# Designing a minibinder for Arcpr_1116

Our target is the UPF0292 protein Arcpr_1116, from Archaeoglobales.

Here is its sequence: MINYGDFIKALEELIERARDGAVVLVEGRRDVKALRELGVEGKILPISNIPRAKLIELVEGDVIILTDWDEKGERLKREIFEKLLSNGVVADVSIRRKIFSAVNVTEVEDLAKLVFKLHTHPRPL

And here is the starting minibinder: NEEDFLANLRIFLFLLRFTFKENGKVFTKEHKKRAKALLRKRYDAFIKEQISFEDIIDEFIKSLQ

Predicted structure:
Amino acid sequence: MINYGDFIKALEELIERARDGAVVLVEGRRDVKALRELGVEGKILPISNIPRAKLIELVEGDVIILTDWDEKGERLKREIFEKLLSNGVVADVSIRRKIFSAVNVTEVEDLAKLVFKLHTHPRPL
Amino acid sequence: NEEDFLANLRIFLFLLRFTFKENGKVFTKEHKKRAKALLRKRYDAFIKEQISFEDIIDEFIKSLQ
């Protein structure tokens, strides 16, 4: 069962943080595309396409880790969180928990489909 | 109750802002006020599942034309 209220609330927090300059770390390019479809702007970086040392150079200040809600995504979250911490950056992992606690999908790339269930066709203004 | 209404209003406003962004339009405070009033007006039918978010979105957009 999907709690759309909680999902939208967490998604709006993500959108606001990214607009305010937070860097969002996701696993791959399909995840970037899904978040763009949901209206997340700003810097979204696909971890699997960036060497770890370069990743640390590309992030500064506010960082949000948003990996898949599965065993692989959890391990990647822990790895990146600890590496950032050792470089003085405390990444946010709470938005990931809030989003996936509200929905019935486990992959970031599938989040946009949940909104499109409520918004099934474009509407000209 | 009011808590449930406000949660559904959050969803409704998000979907409207999404629609406005798709059209390159600004969702203003006046739009928000009108949207809240419309959801209030239709809320009983909505919670009885007689109408959907899509129906209320369509009504809102039509009211702009």
């Amino acid at each position: 069962m999907i709690n759309y209220g909680d999902f939208i609330k967490a998604l709006e927090e993500l959108i606001e943080r990214a607009r305010d300059g937070a860097v969002v770390l996701v696993e791959g390019r399909r995840d970037v595309k899904a978040l763009r479809e949901l209206g997340v702007e700003g810097k979204i970086l696909p971890i699997s396409n960036i060497p770890r040392a370069k990743l640390i150079e590309l992030v500064e200040g506010d960082v949000i880790i948003l990996t898949d809600w599965d065993e692989k995504g959890e391990r990647l979250k822990r790895e990146i969180f600890e590496k950032l911490l050792s470089n003085g950056v405390v990444a946010d992992v709470s938005i990931r928990r809030k989003i996936f606690s509200a929905v019935n999908v486990t992959e970031v790339e599938d989040l946009a489909k949940l909104v499109f269930k409520l918004h099934t066709h474009p509407r000209p203004l | 109750n009011e808590e449930d209404f406000l949660a559904n209003l959050r969803i409704f406003l998000f979907l409207l802002r999404f629609t406005f962004k798709e059209n390159g339009k600004v969702f203003t405070k006046e739009h928000k006020k009108r949207a809240k009033a419309l959801l209030r007006k239709r809320y009983d039918a909505f919670i009885k599942e007689q109408i959907s978010f899509e129906d209320i979105i369509d009504e809102f957009i039509k009211s702009l034309q």

Every structure and every change in binding that follows is predicted, not measured.

## Helix 1 against the target's helices

We begin with N8I, I11Y and T19I. In the binder, N8 has no steady partner, I11 rests on target Y4 and G5, and T19 grazes target H119, R123 and L125. This variant is predicted to bind far more weakly than its parent, the best design so far, so we set it aside. It has no reliable pose, and we cannot single out a cause.

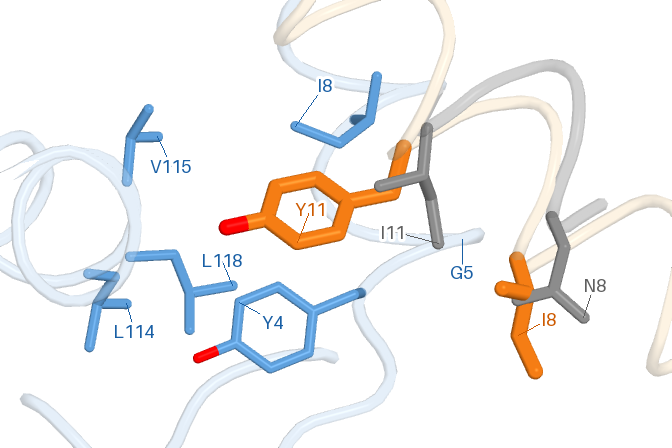
I11Y and N8I near target Y4, G5 and I8, with old side chains gray, new ones orange and target residues blue. Here and below, any dashes link polar atoms that lie close in one sampled model; the discussion ignores those that don't recur across predictions.

The next step combines L15V, F18I and L64V. L15 lies against target L118, F18 covers target L38, F116 and H119, and L64 brushes target L125. Predicted engagement of the target wanes, and the parent stays. V15 touches target L118 and H119, but I18 retains only L38, and the binder's R17 loses its salt bridge to target E12. Shorter, branched side chains probably fit this surface less well, and they also favor a helix less.

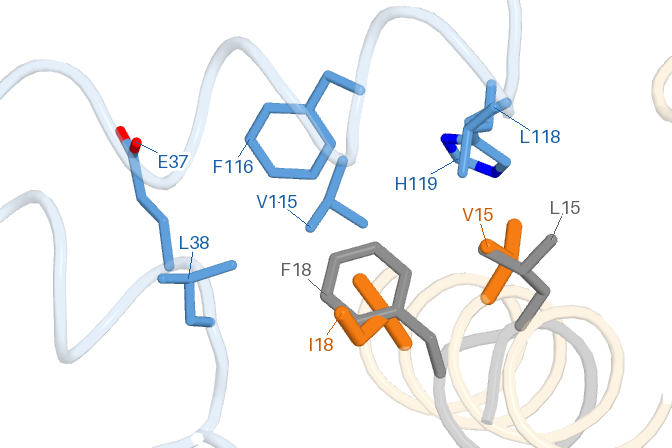
F18I and L15V beside target L38, F116, L118 and H119.

Now take F14Y, F18R and R40K. F14 sits among target I8, L11, E12, I15 and V115; F18 we have just met; R40 has no steady target contact. Computed affinity increases, and all three mutations pass into a new parent.

Y14 keeps target I8, L11 and V115 and adds a hydrogen bond to the backbone of L38. R18 bonds to the backbone of target E37 and lies along L38 and G39. Both additions plausibly help by satisfying backbone groups at the edge of a hydrophobic patch, something a phenylalanine ring cannot do, though we cannot divide the credit.

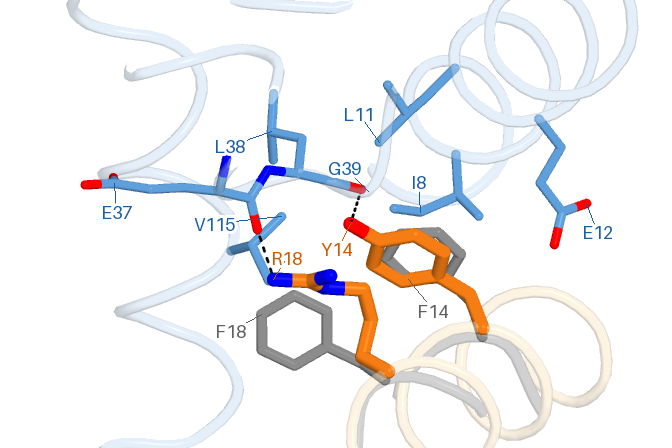
F14Y and F18R with target I8, L11, E37, L38, G39 and V115.

Next come R18N, F20P and I57A. R18 holds that bond to target E37, F20 leans on target L125, and I57 on target R123. The calculations indicate that these mutations strongly disfavor complex formation, so we drop them. No dependable pose emerges. Proline probably disrupts helix 1, and asparagine may be too short to replace arginine.

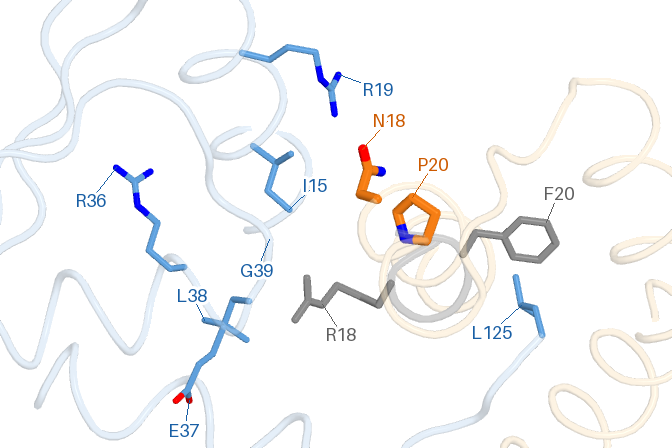
R18N and F20P laid onto the parent's pose, near target E37, L38 and L125.

With N8I and L13G, we change two binder residues that have no steady contact with the target. Set against the parent, predicted binding is judged worse, and neither is kept. The new residues make no steady contact either, so the contacts offer no explanation. Glycine may simply loosen the helix.

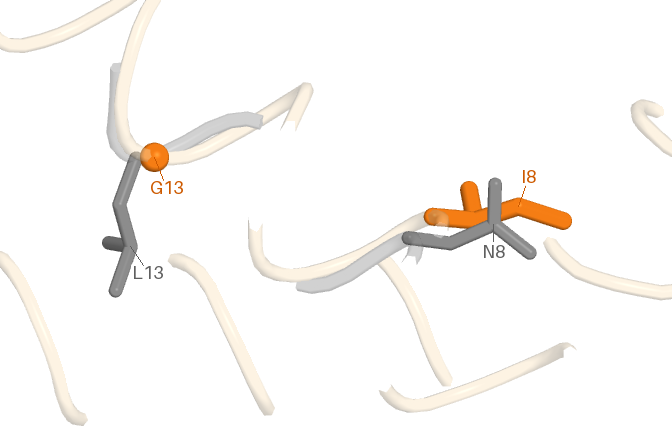
N8I and L13G, with no target residue close enough to draw.

## The target's C-terminal stretch and N-terminal helix

Consider L15N, K25A and D58E. In this parent L15 touches target H119, K25 touches target L125, and D58 forms a salt bridge with target R123. This binder is expected to bind much more weakly, and we keep the parent. Its placement is uncertain, but putting a polar amide at a hydrophobic contact could be part of the cost.

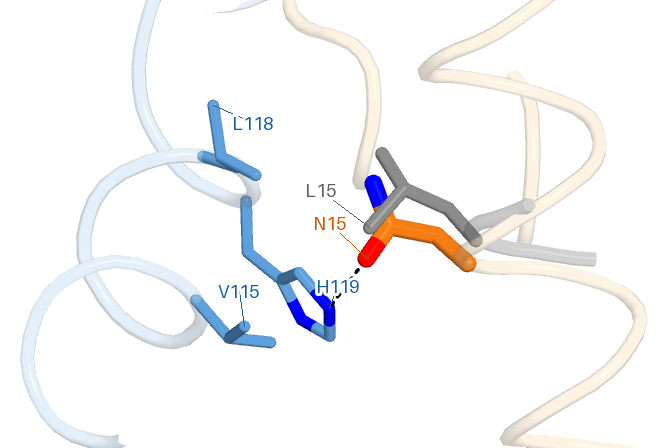
L15N beside target V115, L118 and H119.

We turn to I11H, Y14A and N23Y. I11 meets target Y4, G5 and I8, Y14 fills the hydrophobic patch, and N23 bonds to the backbone of target R123 and L125. Modelled engagement falls sharply, leaving the parent in place. There is no trustworthy pose to inspect. Presumably alanine leaves the patch empty, while a bulky tyrosine cannot reproduce asparagine's hydrogen bonds.

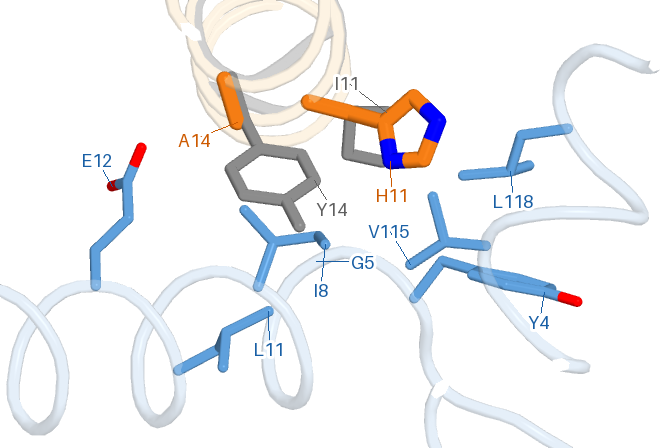
Y14A and I11H laid onto the parent's pose, with target Y4, G5, I8, L11 and V115.

What about A7D with F20K? A7 only skims target G5, and F20 rests on target L125. Predicted affinity drops far below the parent's, and the pair is discarded. The complex has no settled arrangement. Both mutations bring a charge up to a nonpolar spot, where shedding water is likely to be costly.

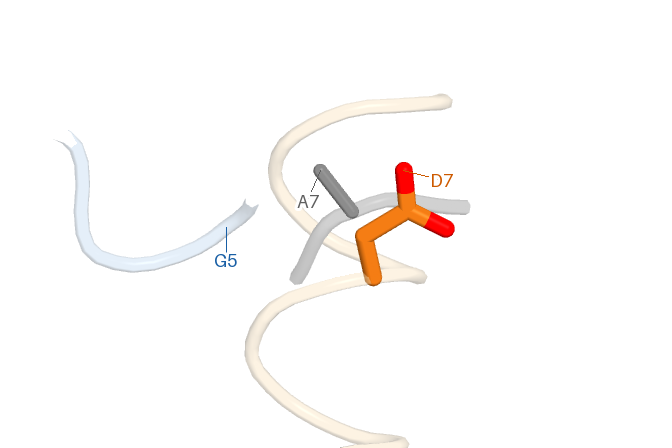
A7D laid onto the parent's pose, next to target G5.

Now we try N8I and I11Y again, this time with L39F. I11 still meets target Y4, G5 and I8, while the binder's N8 and L39 have no steady target partners. Predicted binding is judged better, and this becomes the parent.

The pose shifts. Y11 takes over Y14's former role, nestling against target I8, L11 and V115 and bonding to the backbone of L38, while Y14 moves to target G39. The binder's new I8 covers target Y4, G5 and I8, and its D4 gains a salt bridge to target K9. F39 makes no steady contact. Recall that N8I and I11Y fared badly in our first step, with a different parent and a different third mutation. Their value apparently depends on their company.

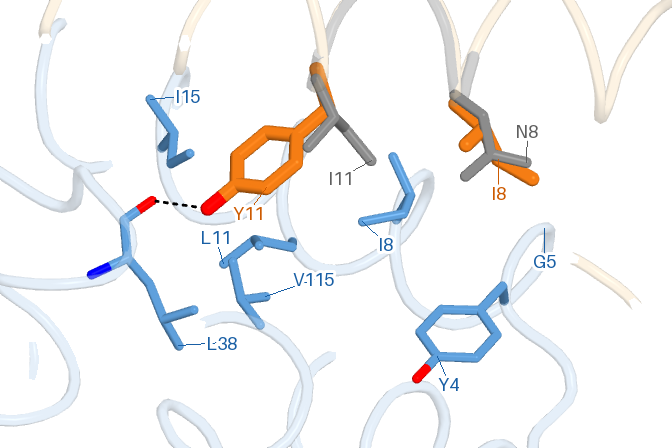
I11Y and N8I, with the old binder laid onto the new pose, near target Y4, G5, I8, L11, L38 and V115.

## Helix 3 and the rim of the interface

From this parent we make A7G and E54K. A7 lightly touches target I8, K9 and E12. E54, on helix 3, lies against target F116, bonds to the backbone of K117 and L118, and pairs with R123. The variant is computed to bind far more weakly and is not kept. No reliable pose is found. Lysine would likely repel target R123, and glycine may weaken helix 1.

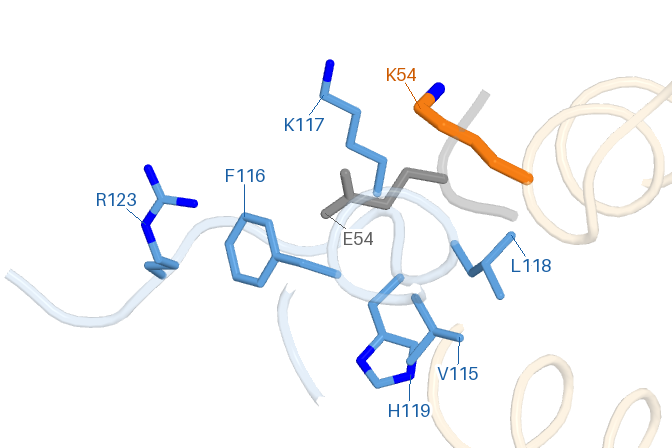
E54K among target F116, K117, L118 and R123.

The following step brings D4T, E54W and I61Q. D4 and E54 pair with target K9 and R123 respectively, and I61 presses on target R123 and L125. Predicted engagement wanes greatly, so the parent stands. We have no firm pose, but removing both acids rules out their salt bridges, which may explain much of the loss.

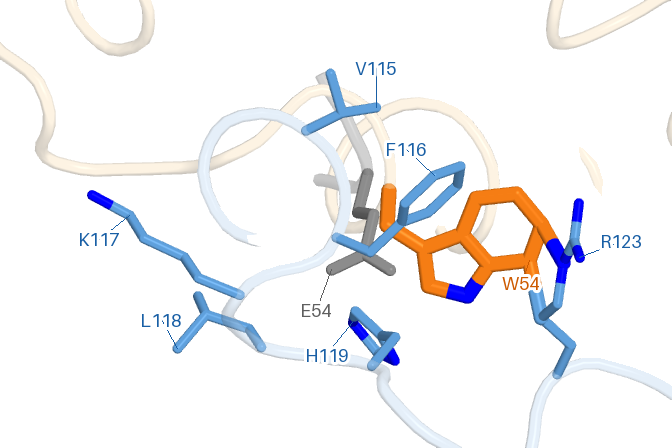
E54W among target F116, K117, L118 and R123.

Then we have A7M, F46W and E49L. A7 sits close to the target's N-terminal helix, F46 touches target Y4, and E49, in a loop, bonds to the backbone of target I2. Expected affinity decreases steeply, and nothing carries forward. The binder cannot be placed with confidence. The larger side chains may crowd the interface, and leucine's cannot form a hydrogen bond.

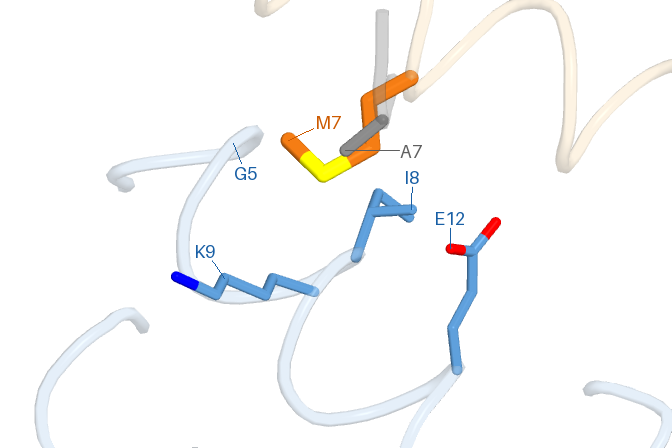
A7M facing target G5, I8, K9 and E12.

Take R18E, F46Y and S52M. R18 bonds to the backbone of target E37, F46 touches target Y4, and S52 has no steady partner. By our calculations, complex formation is strongly disfavored, and we stay with the parent. Again the pose is unresolved. Glutamate is a plausible suspect, since it cannot donate a hydrogen bond to a carbonyl and brings negative charge toward target E37.

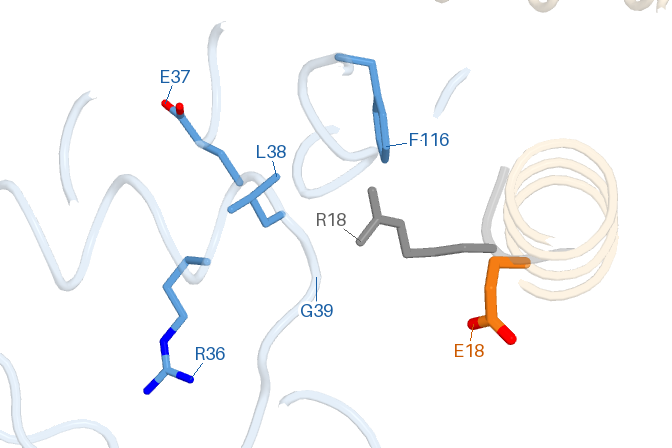
R18E near target R36, E37, L38 and G39.

Next are R10F, F20L and I57L. R10 forms a salt bridge with target E12, while F20 and I57 contact target L125 and R123 respectively. Predicted binding comes out far worse, so these are dropped. No convincing pose appears. Losing the salt bridge is the obvious guess, although the two subtler mutations could matter too.

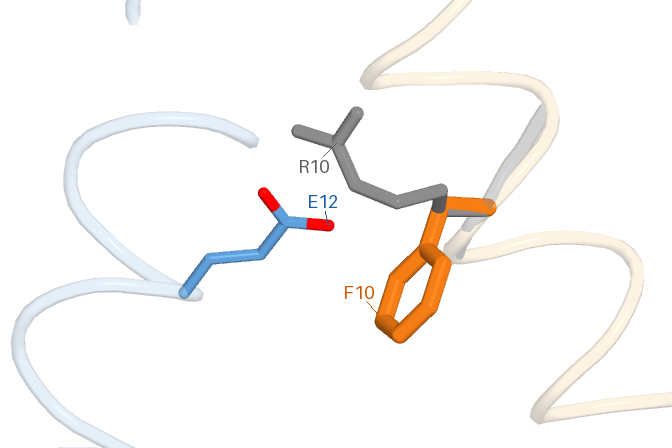
R10F laid onto the parent's pose, beside target E12.

## Contacts with the target's termini

Look now at N23L, E49Q and E54D. All three old residues bond to the target's backbone: N23 at L125, E49 at I2, and E54 at K117 and L118. This binder is predicted to bind more weakly than the parent, which we retain. L23 and Q49 still touch their partners but lose those bonds. The shorter D54 keeps its bond to target K117 and its salt bridge to R123, but loses L118. The missing hydrogen bonds probably contribute.

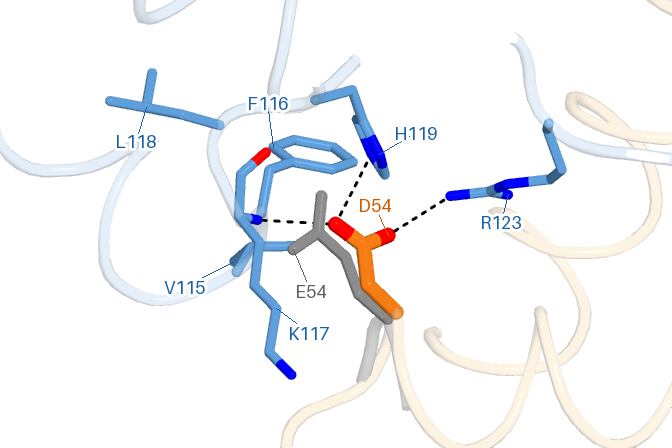
E54D with target F116, K117, L118 and R123.

Here is another pair, L15A and E49L. L15 now rests on target F116, and E49 holds target I2. Modelled engagement declines sharply, and the parent remains. A15 still reaches target F116, but L49 trades the backbone bond for contact with target M1, and the binder's N23 loses its bond to target L125. Y11 adds contacts with target I15 and L38, which apparently do not compensate.

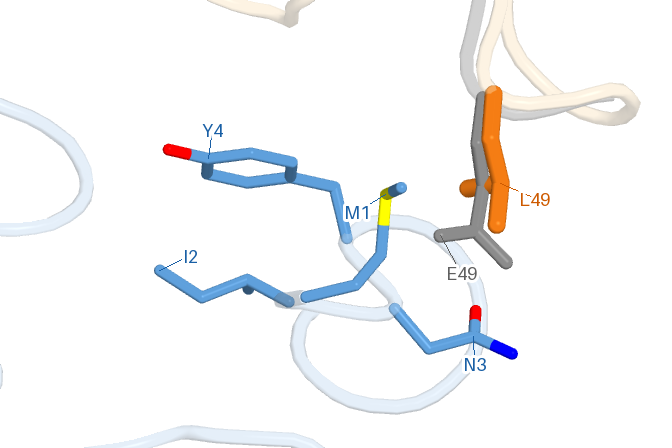
E49L, with the old binder laid onto the new pose, near target M1, I2 and Y4.

We move to F12L and T19I. F12 has no steady target contact, and T19 touches target R123. Predicted affinity rises above the parent's, and we keep both mutations. L12 also lacks a steady contact, while I19 reaches both target R123 and L125. The larger hydrophobic side chain may cradle the target's tail better in this pose, though T19I is never tested alone and was also part of our unsuccessful first step.

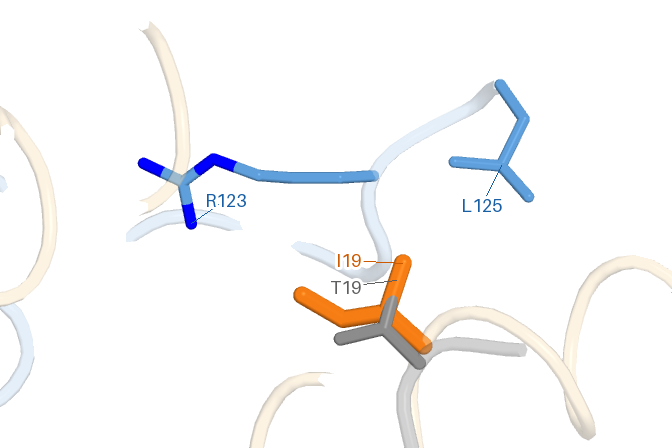
T19I beside target R123 and L125.

## The whole interface

That variant is our best overall, predicted to bind far better than the starting design, with a confidently modelled interface. It carries N8I, I11Y, F12L, F14Y, F18R, T19I, L39F and R40K.

Here is its sequence: NEEDFLAILRYLLYLLRRIFKENGKVFTKEHKKRAKALFKKRYDAFIKEQISFEDIIDEFIKSLQ

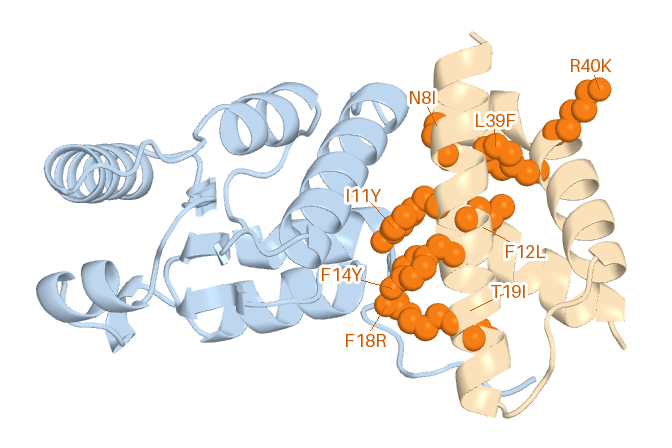
The final complex, with the target pale blue, the binder pale orange and side chains that differ from the start as orange spheres.

So what does this target want? Because the mutations came in groups, each preference is an inference. At the center, the predictions favor isoleucine at binder position 8 against the target's N-terminal helix, and a tyrosine, here Y11, that covers target I8, L11 and V115 while bonding to the backbone of L38. They favor hydrophobic side chains at binder position 15 for target F116, and at 19, 20 and 61 for the tail around target L125.

Around these, they favor side chains that hydrogen-bond to the target's backbone: the binder's R18, N23, E49 and E54. They also favor complementary charges, with binder D4 facing target K9, R10 facing target E12, and E54 and D58 facing target R123.

The predictions argue against removing or reversing those charges, adding polar groups at hydrophobic contacts, replacing the binder's small A7, and putting glycine or proline into helix 1.